Side-chain substitutions in a minibinder against a bacterial tRNA-modifying enzyme

The target was tRNA (uridine-5-oxyacetic acid methyl ester) 34 synthase, possibly a single domain of it: MELEPCNLIVSYYCVQFIEMGNREYIFHKFYEKLQPGGALIIFEKEIINDSKINEIVESCYLKFKLKQGFSIDEVLSKKFSLEGVMNTNTENQNIRLLMNAGFTQFETIMKYGEFHGYLCIK

The starting design was a 90-residue minibinder: DLFPFPLPPIIDPFAEVLLRLLKSPHPNLVIIYHADDDDDGDRRKRIDRFLAEIFERVLDRVNDDAPLAARLRRIRRPQFIALDDDRVRR

Modelled complex:
Amino acid sequence: MELEPCNLIVSYYCVQFIEMGNREYIFHKFYEKLQPGGALIIFEKEIINDSKINEIVESCYLKFKLKQGFSIDEVLSKKFSLEGVMNTNTENQNIRLLMNAGFTQFETIMKYGEFHGYLCIK
Amino acid sequence: DLFPFPLPPIIDPFAEVLLRLLKSPHPNLVIIYHADDDDDGDRRKRIDRFLAEIFERVLDRVNDDAPLAARLRRIRRPQFIALDDDRVRR
Repeated sequence: MELEPCNLIVSYYCVQFIEMGNREYIFHKFYEKLQPGGALIIFEKEIINDSKINEIVESCYLKFKLKQGFSIDEVLSKKFSLEGVMNTNTENQNIRLLMNAGFTQFETIMKYGEFHGYLCIK
Repeated sequence: DLFPFPLPPIIDPFAEVLLRLLKSPHPNLVIIYHADDDDDGDRRKRIDRFLAEIFERVLDRVNDDAPLAARLRRIRRPQFIALDDDRVRR
């Protein structure tokens, strides 16, 4: 992966589609290519640890999609297309990846159900 | 998936980070997204709308500072990098 030195990286719900064994390398690359004082803003869908709560939150998300005007067919087609392609980490796994890459300053700036946004400073 | 846009409170911290980076002499912004997640170009359009909203918030904060607004315009055209497993391994 080629990335020029930069001041701000925005990772928009993308690492969740990458093979789990490659994610540590990606987070290290983000840290490496950021200039000192630069920022990473990273959004990821994360699995909720408790399976019952995860099912409730996923159900609410599906209802939200229907309210936004998606058909049942569109919702189901997207759900099936993601099977075996998207592998969500837990919050703790993503935090561990941030720490292992070298980030010591990061906080949640968005959390909505299974969707999580972090602001990280180098 | 319908990845939510940040709600208004989250946009303000994002805009503040951008505003601080505008003070850098050579700001460089990179957007990383998944190469195979775009089923009809909607993913890129969603990212563009998200960025436009943030730039609008920053413009509101620097409304009367033409040099700073010009710097914001340079950041508004970020480098876009598509990511997938093949590109990571290379």

The site centred on a target strand, L8 to Y12, with which binder residues 28 to 32 paired through backbone hydrogen bonds. The binder's first helix lay against target I41, F43, M110 and L119, its N-terminal loop reached Y13, Y61 and F115, and its C-terminal region met I18, E19 and I26. All structures and binding effects here were model predictions, and experiments might show otherwise. Each variant was built on and compared with the reference, the best design up to that point. Substitutions always refer to the binder.

1. N28S+I32F outperformed the starting design in silico and became the reference. Serine kept the strand pairing and added hydrogen bonds to target N7. Phenylalanine retained target I9 and F30 and exchanged C14 for M1 and L3, plausibly filling this hydrophobic patch more fully. Either substitution could have supplied the gain.

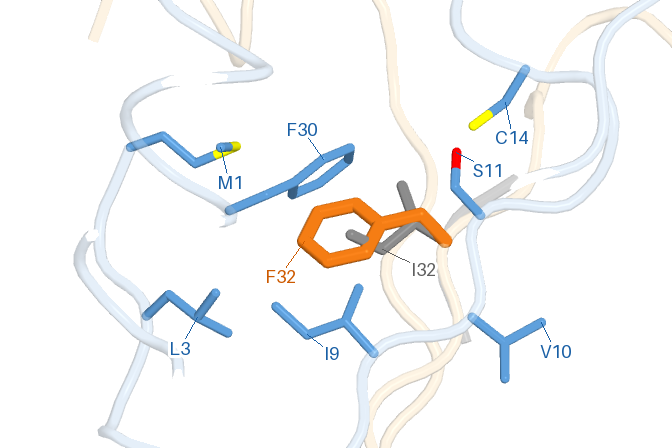
I32F beside target M1, L3, I9, C14 and F30, with the old side chain gray, the new one orange and target residues blue. Each close-up shows one of several predicted models, with close polar atoms joined by dashes; some don't hold up in repeat predictions, and the text doesn't count them.

2. L29M+V30K+Y33F scored level with the reference and was not kept. Methionine rested on target L8 as leucine had, while lysine preserved the backbone pairing and traded target L3 for E4. Position 33 only grazed the target, with or without its hydroxyl.

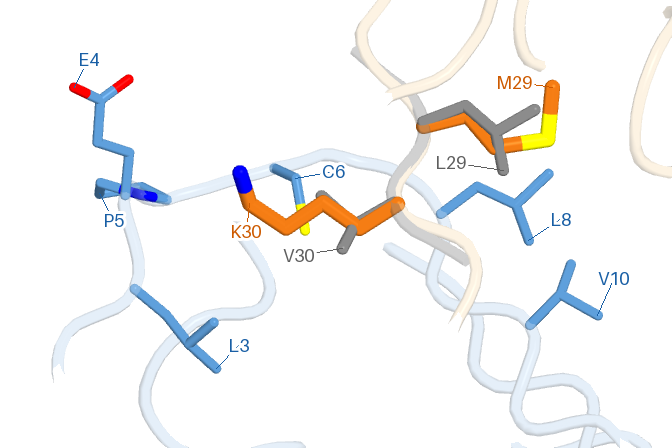
V30K and L29M near target L3, E4, C6, L8 and V10.

3. F3Y+V30F was predicted to bind worse. Binder F3 had nestled against target Y13, F17 and F115, whereas tyrosine merely brushed F17, perhaps because its hydroxyl suited that aromatic cluster poorly. The new ring at position 30 touched target E4 and C6 and left the pairing intact.

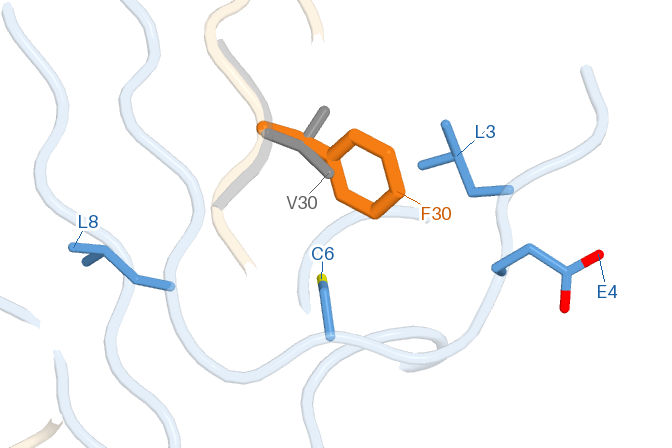
V30F near target L3, E4, C6 and L8.

4. F32I+D85A underperformed in silico. Isoleucine still met target L3, I9 and F30, but exchanged M1 for C14. Alanine gave up the aspartate's contact with target I18 and its hydrogen bond to the E19 backbone. Removing an acid from beside that glutamate was apparently not enough to compensate.

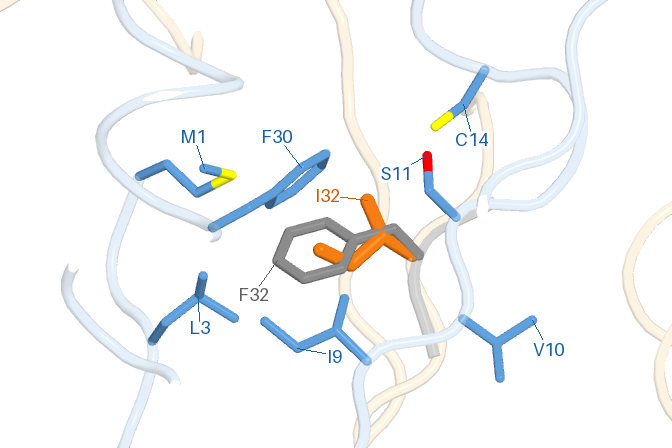
F32I among target M1, L3, I9, C14 and F30.

5. P27D+L83A scored far below the reference, and no reliable bound structure emerged. Binder L83 had sat among target C14, V15, I18 and I26, while P27 scarcely reached N7. Loss of a hydrophobic anchor was the likelier cause, although the proline may also have shaped the loop entering the paired strand.

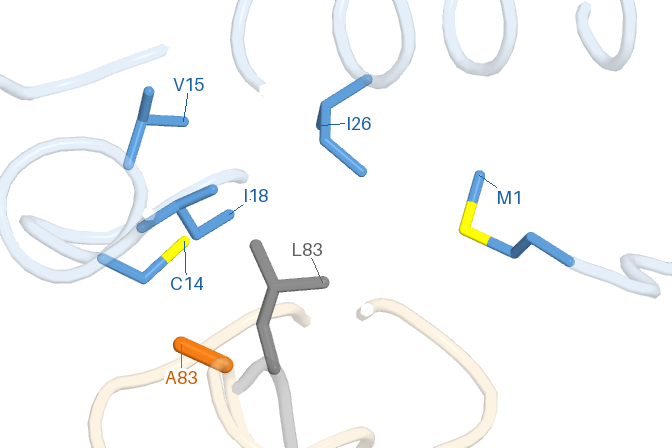
L83A with target C14, V15, I18 and I26.

6. With D1K+I10V, predicted binding was essentially unchanged, and the reference stood. Reversing the terminal charge replaced salt bridges to target K45 and K65 with one to E74. Valine kept target M110 and met F43 instead of I109, so both positions seemed to find alternative partners.

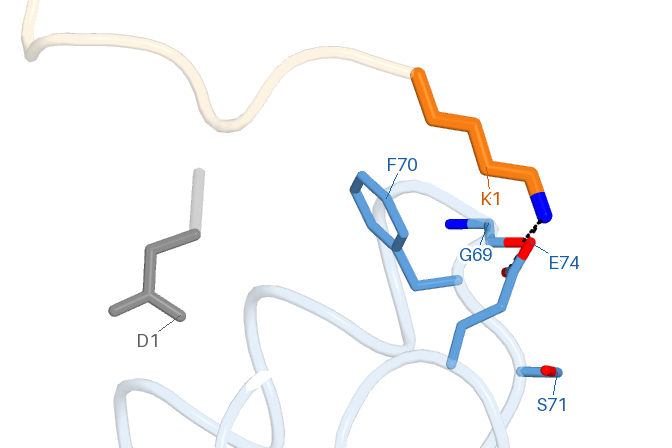
D1K near target G69, F70, S71 and E74, with the old binder overlaid on the new pose.

7. D1S+P4M likewise scored about the same and was set aside. Serine made no lasting contact, and methionine lost the proline's packing against target Y112 and F115. Binder I10 and I31 gained contacts with target F43 and V10, respectively, but the result suggested that the terminal salt bridges contributed little.

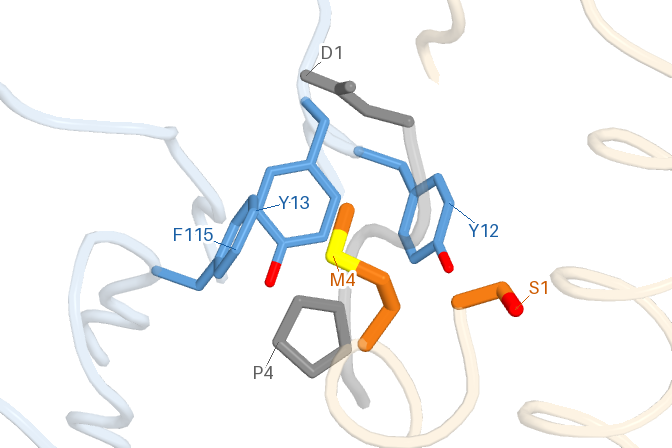
D1S and P4M near target Y12, Y13 and F115, with the old binder overlaid on the new pose.

8. F3P+L29N neither outperformed nor underperformed the reference in silico and was not adopted. Proline held target Y13 and F115 but released F17. The binder shifted, and its N29 took over the backbone bonds to target N7 and L8 previously made by binder S28.

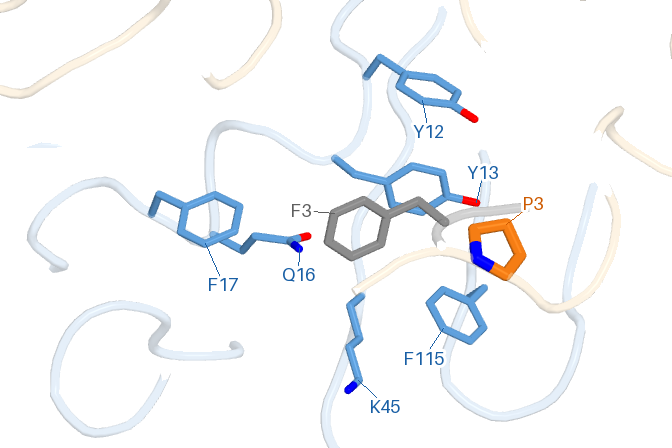
F3P near target Y12, Y13, F17 and F115.

9. F5I+Y33V+H34I was predicted to bind worse. The binder moved, with residue 5 passing from target Y12 to Y112 and F115, while residue 33 remained marginal. Residue 34 left target F17 and assumed the pairing with V10 and Y12 that had belonged to binder F32. This implied a two-residue slip in strand register, possibly encouraged by the strand-favoring valine and isoleucine.

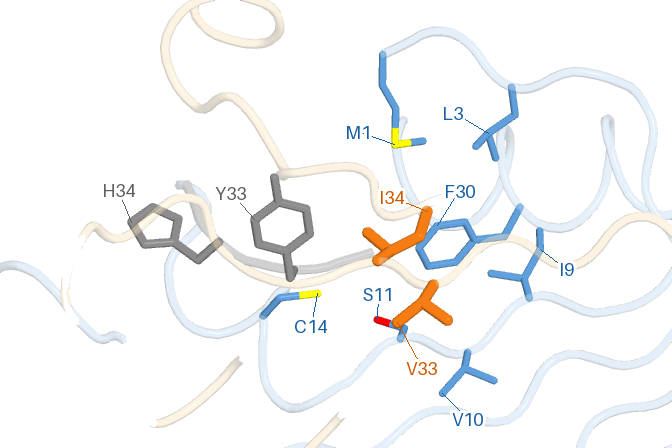
H34I and Y33V near target L3, I9, V10, C14 and F30, with the old binder overlaid on the new pose.

10. P27S+V30L scored below the reference. Position 27 stayed peripheral, and leucine maintained the pairing but touched target I9 instead of L3. It may have crowded the patch occupied by binder F32, although the lost proline offered another explanation.

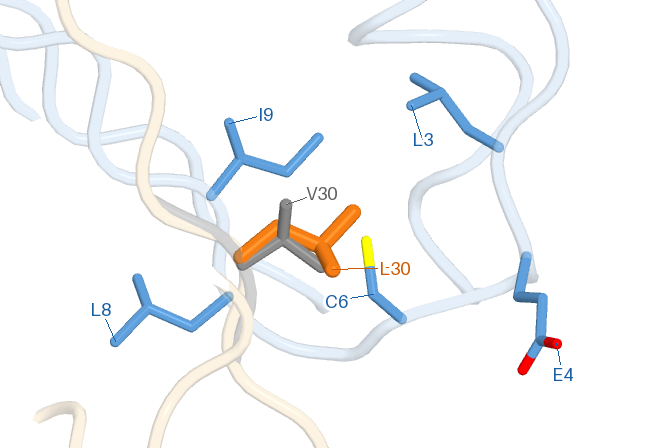
V30L near target L3, C6, L8 and I9.

11. F3P+L29M+V30K was predicted to bind better and became the reference. Proline retained target Y13 and F115, methionine covered L8, and lysine lay along E4 and C6, where its charge could complement the glutamate, though no salt bridge was seen. Binder R43 also reached target F17, which position 3 had vacated. All three substitutions had appeared in neutral variants (2 and 8), so the benefit seemed to depend on the combination.

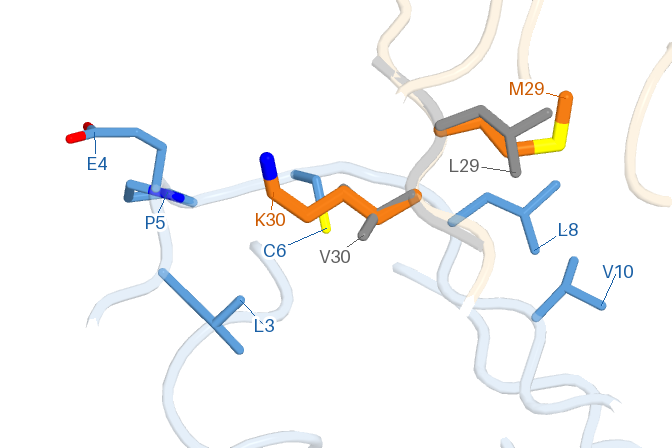
V30K and L29M beside target L3, E4, C6, L8 and V10.

12. D1Q+P3F+V88Y underperformed the new reference in silico. Glutamine lost the salt bridge to target K45, and the restored phenylalanine left Y13 and F115, making a backbone hydrogen bond to Y61 instead. Tyrosine kept the valine's packing and added a hydrogen bond to target N22, so the displaced N-terminal loop was the more evident liability.

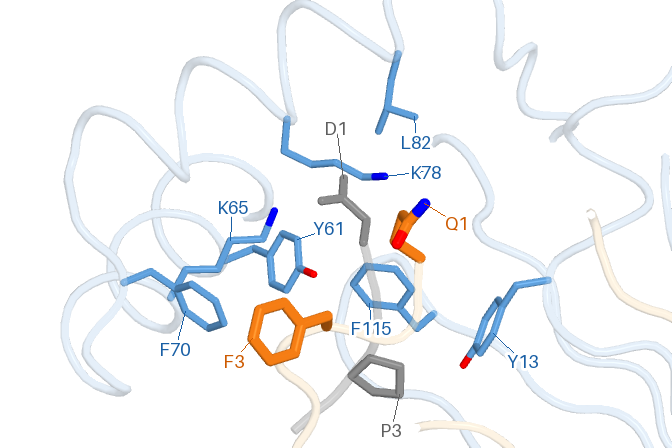
D1Q and P3F with target Y13, Y61, K78 and F115.

13. For D1M+V17M, predicted binding was worse. Residue 1 abandoned target K45 and Y61 for F64, and binder P3 and P4 lost target Y13 and Y112, respectively. The longer side chain at position 17 kept target L119 but moved from L8 to A39 and I121. Extra hydrophobic reach thus brought no net benefit.

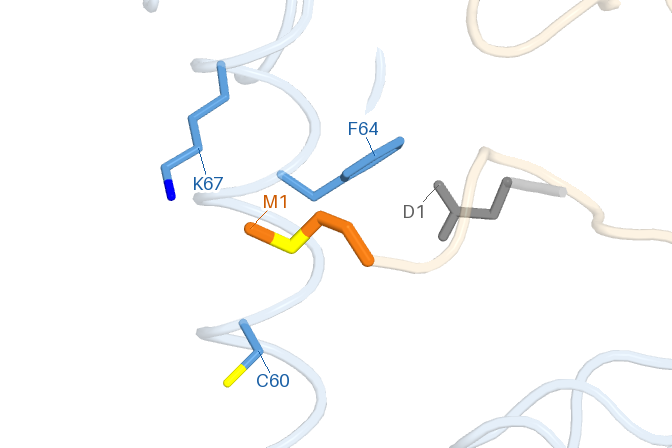
D1M near target C60, F64 and K67, with the old binder overlaid on the new pose.

14. K30L+F50R scored below the reference. Leucine exchanged target E4 for I9, the same contact it had made in variant 10. Arginine lost the phenylalanine's packing on target F43, as might be expected of a charged group facing a nonpolar surface. The two effects could not be separated.

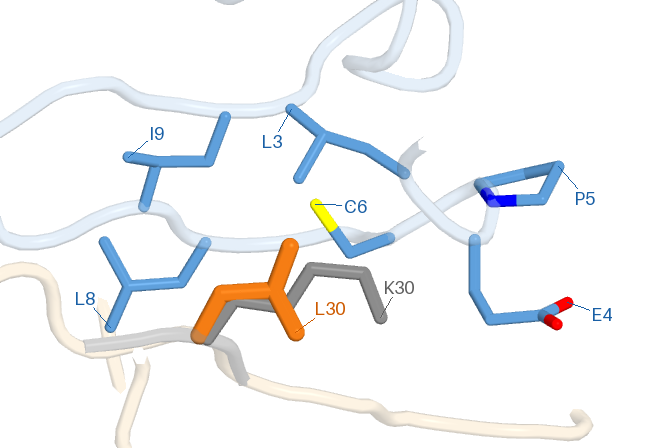
K30L near target E4, C6, L8 and I9.

15. P13L+I47L outperformed the reference in silico and replaced it. Proline had hardly reached target I109, whereas leucine packed against it and may also have steadied the binder's first helix. Position 47 stayed on target Y12, so P13L was the more plausible contributor, although it was not tested alone.

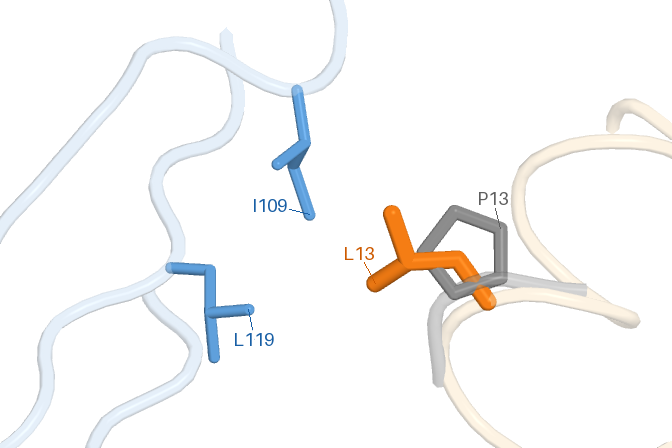
P13L beside target I109 and L119.

16. P3M+F32K was predicted to bind far worse. Methionine preserved the contacts with target Y13 and F115. Lysine, however, lost both the packing on target L3, I9 and F30 and the backbone bonds to V10 and Y12. The nonpolar patch probably could not accommodate a charge, which would have loosened the strand pairing.

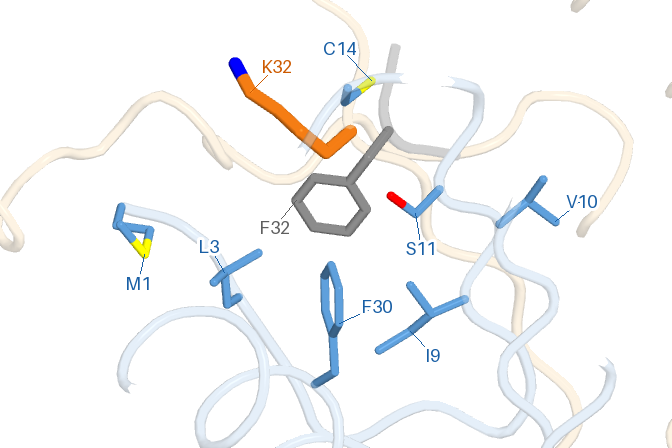
F32K near target L3, I9, V10 and F30.

The best design overall was variant 15, which carried F3P+P13L+N28S+L29M+V30K+I32F+I47L and scored far above the start, with a confidently predicted interface: DLPPFPLPPIIDLFAEVLLRLLKSPHPSMKIFYHADDDDDGDRRKRLDRFLAEIFERVLDRVNDDAPLAARLRRIRRPQFIALDDDRVRR

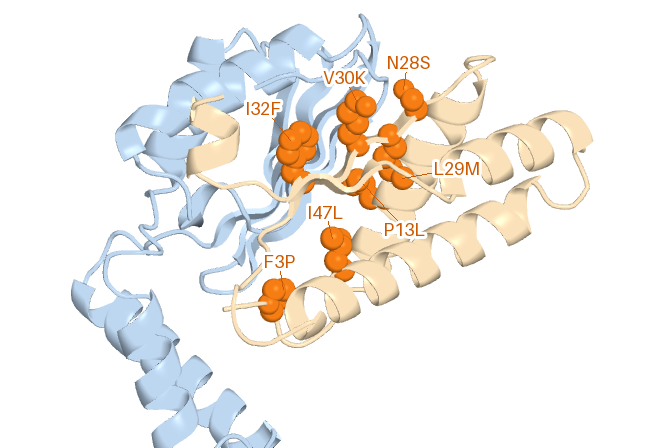
The final complex, with the target pale blue, the binder pale orange and side chains differing from the start as orange spheres.

Overall, the predictions favored a binder strand paired in register with target N7 to Y12, with hydrophobic anchors on either side. Along that strand, the best design had serine at 28, methionine at 29 over target L8, lysine at 30 beside E4, and phenylalanine at 32 against L3, I9 and F30. Elsewhere, the predictions favored leucine at 83 between target V15, I18 and I26, leucine at 13 against I109, phenylalanine at 50 on F43, and proline at 3 against Y13 and F115. Binder D85 and R89 supplied polar contacts with target E19, whereas position 1 tolerated aspartate, lysine or serine.

The predictions disfavored variants with a charge at binder position 32 or 50, alanine at 83 or 85, leucine or phenylalanine at 30, or substitutions at 33 and 34 that accompanied a slipped strand. Because every variant combined substitutions, these preferences for individual positions remained inferences.